User: How does a binder hold a site that mixes greasy and aromatic side chains with charges of both signs? The target is a DUF3305 domain-containing protein from Betaproteobacteria, possibly just one domain of it, and the binder is a nanobody, numbered sequentially.

Target: MSNSSTHPSFAVSIVMERVAIESRWQSHKWQPAGILPDDGSRQTSHVMSSTAELTEVLFPGFALQIYADEAEGYFLNVSSPHPQVFVMWRLMDALPEDAAGYALPHSVTLSYNEAARWMDAQEKVDAVAMPPQILEALAEWVKLNYKPPEKKQRIRPKSFESKEGRYKSGMSS

Starting nanobody: QVQLQESGGGLVQPGGSLRLSCAASGSISGINLMGWYRQPPGKQREWVATILNGGDTLYADSVKGRFAISRDNAKNTVYLQMNDLKPEDTAVYYCNALDRYGDSWGQGTQVTVSS

A model of the two together, with the target as the first chain:
């Protein structure tokens, strides 16, 4: 059995929800609700459920790709109290506010660092719970593929601090 | 990084048709969706159509029923079939893809609808 040099990937569907809220200016809002496994049996989005208080829309065809240069971002995620999947999404202003495609998911990531870059770019980014199967696989990948930096244990006199960290950090990119 | 190359623009009379193409290359495995935007003369860039990896299509109201977006996965190419063209469709049309680093844009292709 060959072990692929390509990065693992998890096929997922994204659930977006439209939720009733208490507001004078809007009666509802859209947000990511969750991530489901995607076996490829569905090719198009569809409304999963719809009530006056809650509408859920499933968007198949996404993947959570693993990239080696995001390993730190994955480590930070799996080491957190509540590992998450980050969903980047946008409002499609040319559509009616209650349309199934109005709140459109664009990208997903398991990396805290990638999600932070999206937020710095002022994208809409929200977190949903990481499915346990994905968490197990990601944690194993991180264990095998990422070594956290060694941390210093004690404060040392500043006159003996080394320059190695600054110089070497520029070589890894 | 994703590179996008548009083609198929040109001059056409009202009521005519054009098909735009957008070929994607480079680091394309992370692309979740592709789409078309346009910038009419003197106006801001506006969304036209989107196609998701699963095949779903979305359209701005102004083009719904006249334009059709499609994708050839084997060629990593997205098409915009534009029918019943009107003078207000005159614009530079840009292909867009969203990947892990953000939006990627083509250089644009001019569509001019004039009698």

Advisor: It has to cover nonpolar surface while finding partners for the polar groups it buries. All structures and binding changes here are computational predictions, not observations. Each mutant is compared with the reference, the best design so far.

User: Imagine a mutant differing only by S29H. How would its affinity compare?

Advisor: Its predicted affinity is much lower. The binder's S29, in CDR1, has no steady target contact, and histidine leaves the binding pose uncertain. The contacts don't explain the loss.

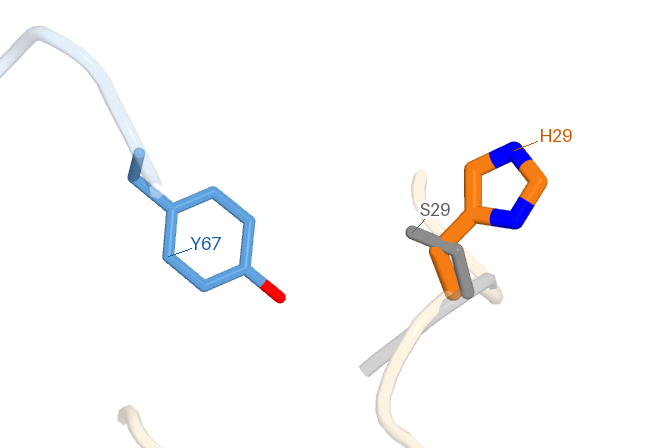
S29H overlaid on the reference pose near Y67, with the old side chain gray, the new one orange and target residues blue. The close-ups each come from a single predicted structure, whose polar contacts are dashed; the text counts only contacts that most of the models share.

User: Would D103E bind more weakly or more strongly?

Advisor: Far more weakly, the model predicts. D103 in CDR3 forms a salt bridge with the target's R90, close to the target's acidic E123. Glutamate keeps the charge but yields no reliable pose, so its extra methylene may misplace the carboxylate.

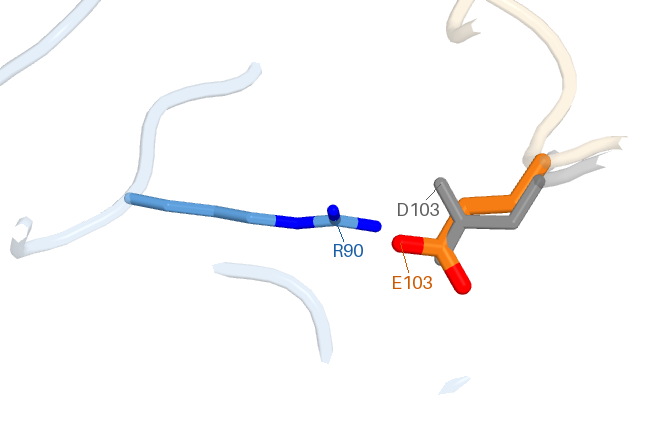
D103E overlaid on the reference pose beside target R90.

User: How should D103F rank?

Advisor: Far below the reference in predicted binding, with no dependable pose. Phenylalanine cannot form the salt bridge to the target's R90, and it brings a bulky ring to a charged patch.

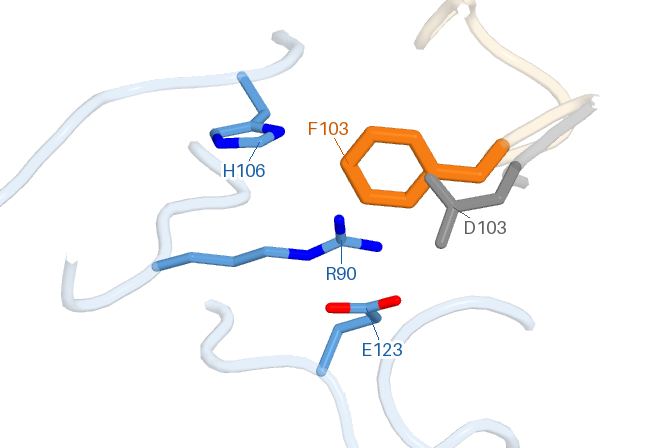
D103F overlaid on the reference pose with target R90, H106 and E123.

User: Would you expect R100N to loosen the hold?

Advisor: Yes, the modelled hold loosens greatly. R100 in CDR3 rests against the target's Y67 and E70 and forms salt bridges with D69, E70 and E114. Short, neutral asparagine presumably cannot serve that acidic cluster, and the pose becomes uncertain.

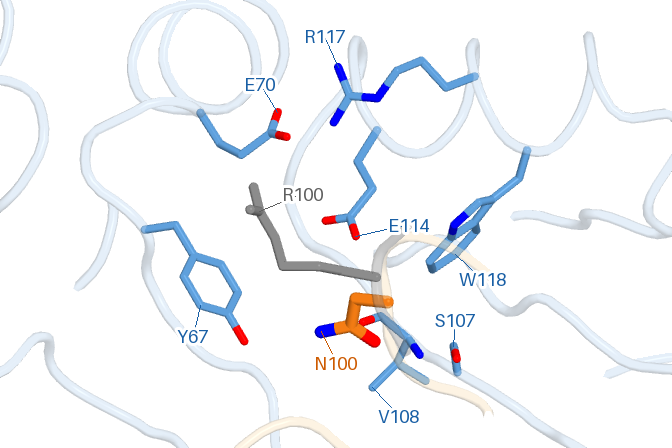
R100N overlaid on the reference pose near target Y67, E70 and E114.

User: Does L33F improve binding, or is it a liability?

Advisor: It's a predicted liability. L33 in CDR1 nestles against the target's L104 and H106. Phenylalanine is also nonpolar but gives no trustworthy pose, perhaps because its rigid ring fits the space poorly.

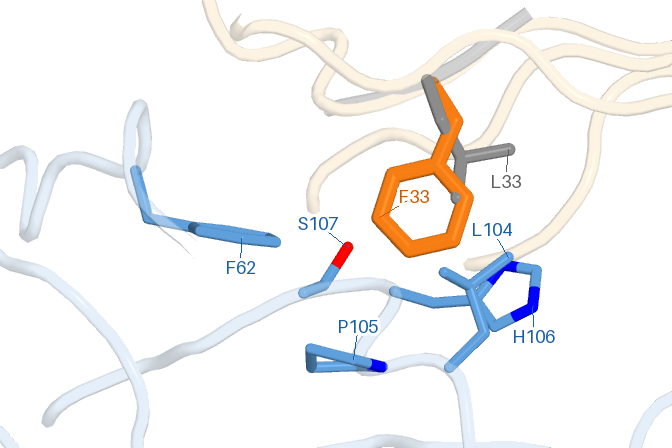
L33F with target F62, L104 and H106.

User: Does G54S cost us anything?

Advisor: Yes, a great deal of predicted binding. G54 in CDR2 only grazes the target's Q43, T44 and G61, and with serine the model cannot place the binder reliably. The loop may need glycine's backbone freedom.

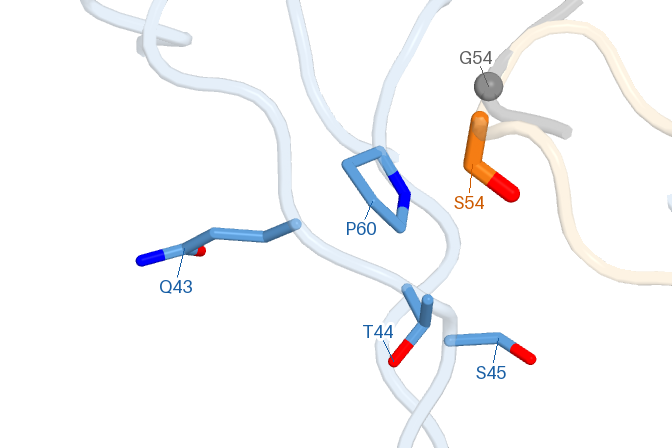
G54S near target Q43, T44, S45 and P60.

User: With G54Q instead, how would affinity compare?

Advisor: Computed affinity is much lower, again without a settled pose. Small and long polar side chains both do badly, suggesting tight space or a backbone turn that favors glycine.

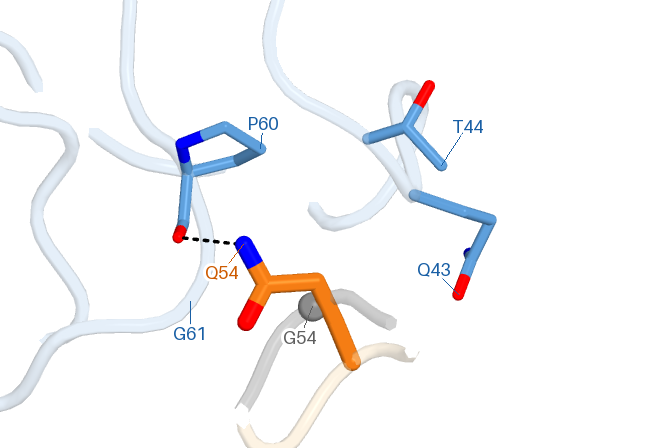
G54Q near target Q43, T44, P60 and G61.

User: Would L58R bind more weakly or more strongly?

Advisor: More strongly, by prediction, so it becomes the reference. L58 in CDR2 lies against the target's G101 and L104. Arginine gives up G101, keeps L104 and hydrogen-bonds to S45; its greasy stem and polar tip plausibly suit this boundary. The gain comes even though the binder's L98 loses contact with R90, and its R100 loses the E114 salt bridge and a backbone hydrogen bond to W118.

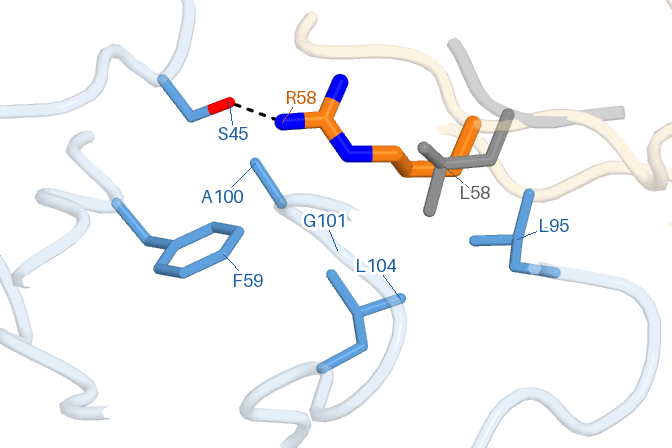
L58R with target S45, G101 and L104.

User: How should R100W rank against this reference?

Advisor: Far below it in the predictions, with no clear pose. The binder's R100 still touches Y67 and pairs with D69 and E70. Tryptophan offers bulk without charge, so together with asparagine it suggests that the positive charge matters.

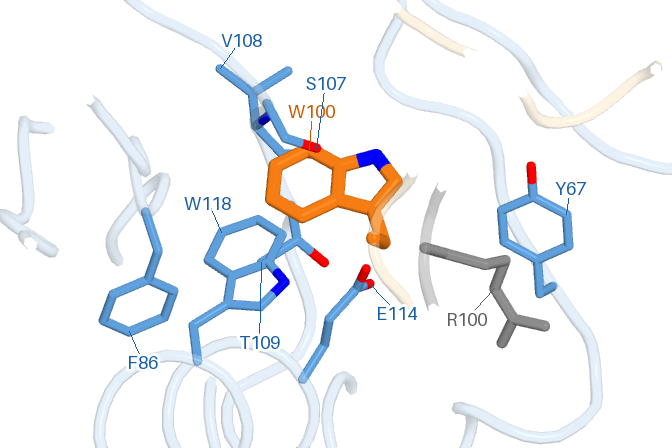
R100W overlaid on the reference pose near target Y67, E114 and W118.

User: Would L33R loosen the hold?

Advisor: Yes, sharply, in the model. The binder's L33 now leans only on the target's H106. Arginine leaves the pose unresolved, possibly because it brings length and charge to a spot suited to compact nonpolar packing.

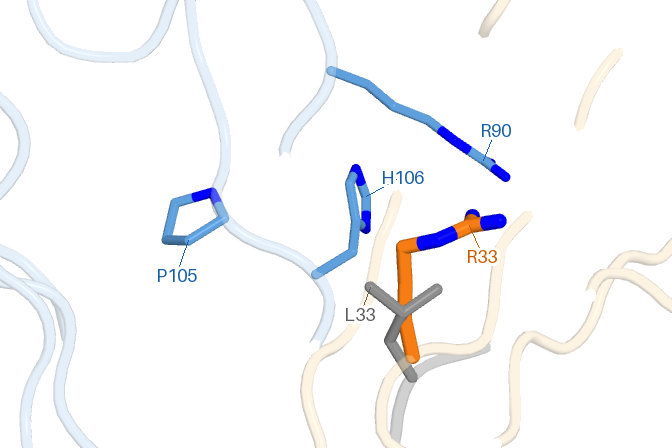
L33R with target R90, P105 and H106.

User: Is D103S an improvement or a liability?

Advisor: A large predicted liability, with no reliable pose. Serine removes any repulsion from the target's E123 but also the salt bridge to R90, which seems to matter more.

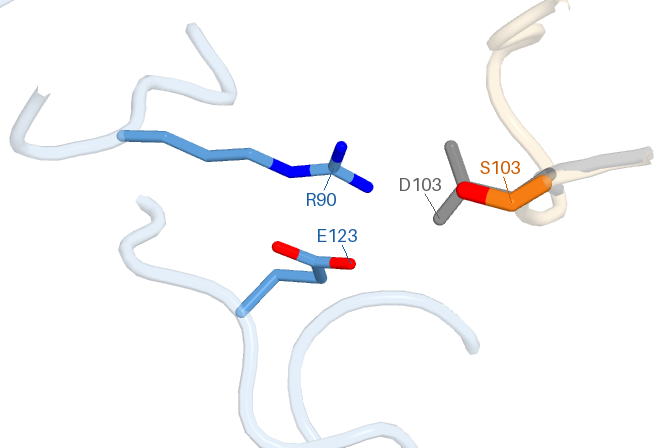
D103S overlaid on the reference pose with target R90 and E123.

User: Does L98M cost any binding?

Advisor: No, it gains predicted binding and joins L58R in the reference. L98 in CDR3 touches the target's M88 and H106, while methionine touches only M88. Elsewhere, the binder's N32 gains contact with F62, its R58 leaves L104, and its R100 no longer sits near the like-charged R117. Flexible methionine may let the interface resettle, but the contacts give no clear cause.

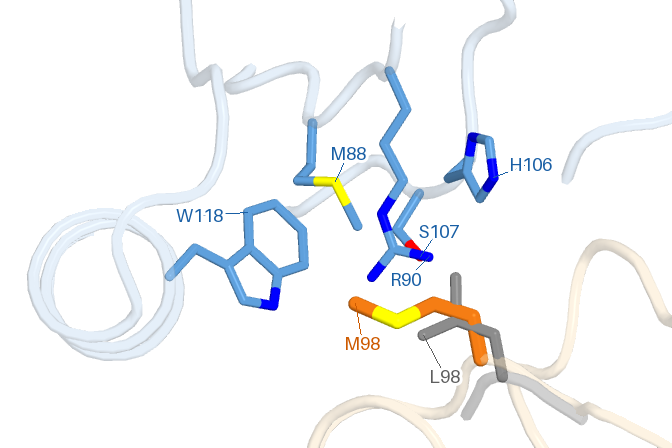
L98M with target M88, R90 and H106.

User: Imagine adding L52F. How would affinity compare?

Advisor: Predicted affinity is higher, and this becomes the reference. L52 in CDR2 contacts just the target's F62, whereas phenylalanine reaches F59, F62 and L104. The binder's R58 also regains L104. The broader ring probably covers this aromatic, nonpolar patch more fully.

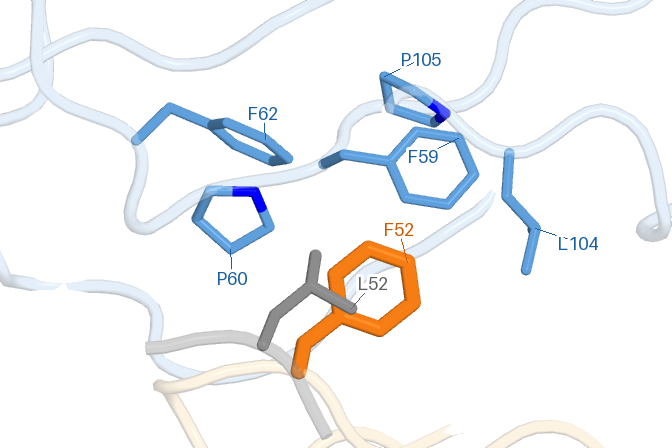
L52F with target F59, F62 and L104.

User: Would the reversion M98L bind more weakly or more strongly?

Advisor: Probably neither; the predictions are roughly equal, so M98 stays. Leucine keeps the target's M88 and recovers H106. With F52 in the binder, either side chain seems adequate, so methionine's earlier advantage may depend on context.

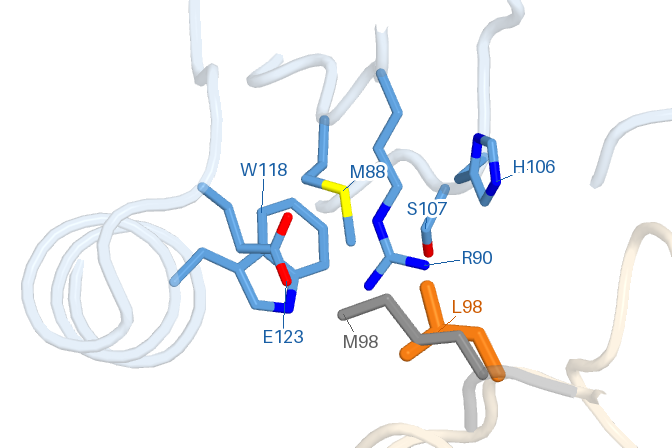
M98L with target M88, R90 and H106.

User: How should L33A rank?

Advisor: Far below the reference in computed binding. Alanine loses leucine's contact with the target's H106, and three binder–target contacts go with it: N32 with F62, T50 with L104, and F52 with F59. New ones, including a hydrogen bond from the binder's N32 to S107, apparently don't compensate. With smaller, aromatic and charged replacements all worse, leucine's shape and nonpolar character both seem important.

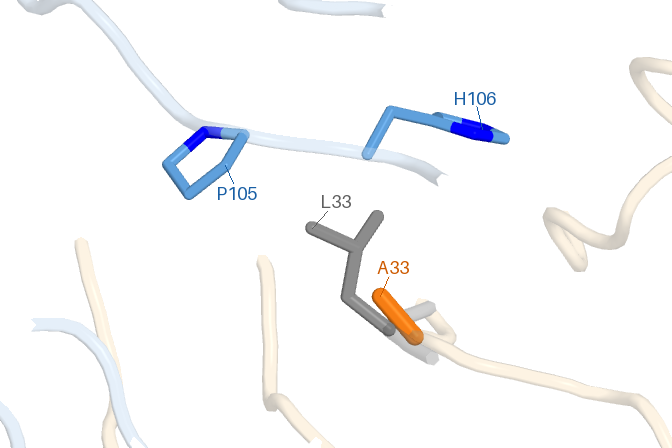
L33A with target P105 and H106.

User: Would N32L loosen the hold?

Advisor: Yes, it is expected to loosen greatly, and the pose is uncertain. N32 in CDR1 sits against the target's F62 and hydrogen-bonds to the backbone of H106. Leucine is similar in size, but its side chain cannot make that bond, which may be what positions the loop.

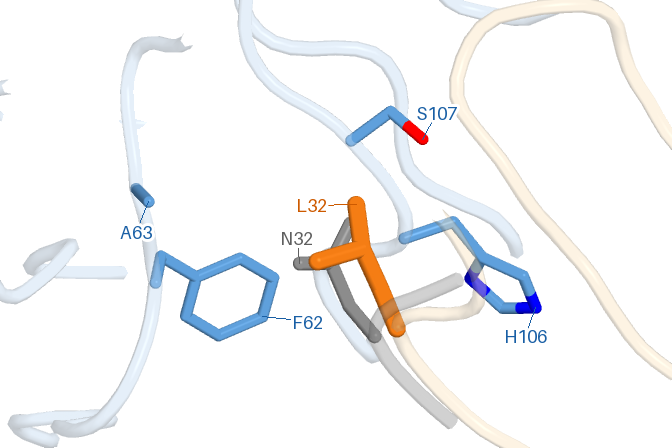
N32L overlaid on the reference pose with target F62, H106 and S107.

User: Does D103Q help or hurt?

Advisor: It hurts predicted binding badly, leaving no dependable pose. Glutamine can hydrogen-bond but has no charge to pair with the target's R90. Taken with glutamate, phenylalanine and serine, this suggests the position needs both negative charge and short reach.

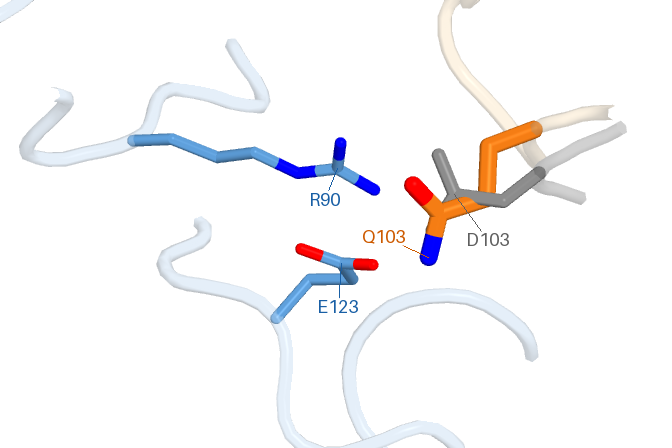
D103Q overlaid on the reference pose with target R90 and E123.

User: Which design is best overall?

Advisor: L52F+L58R+L98M, which has a confidently modelled interface and is predicted to bind far better than the starting nanobody.

Its sequence: QVQLQESGGGLVQPGGSLRLSCAASGSISGINLMGWYRQPPGKQREWVATIFNGGDTRYADSVKGRFAISRDNAKNTVYLQMNDLKPEDTAVYYCNAMDRYGDSWGQGTQVTVSS

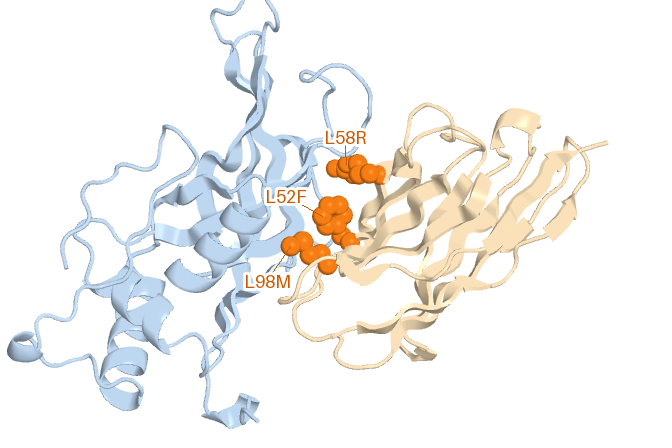
The whole final complex, with the target pale blue, the binder pale orange and the side chains that differ from the start as orange spheres.

User: What does this target want from a binder?

Advisor: The predictions favor nonpolar packing on its strands, flanked by well-placed charges. They favor an aromatic ring at binder position 52 for the target's F59, F62 and L104, leucine at 33 against H106, and methionine or leucine at 98 against M88. Among polar contacts, they favor asparagine at 32 for the H106 backbone, arginine at 58 for S45, arginine at 100 for D69 and E70, and aspartate at 103 for R90. The binder's W47, T50 and D56 also make contacts, but no substitution tests them.

The predictions argue against neutralizing the binder's R100 or D103, lengthening D103, making N32 nonpolar, or changing L33's size or charge. They also favor keeping G54 and S29, the latter hydrogen-bonded to the target's Y67 in the final design: having little contact at the start does not make a position free to change.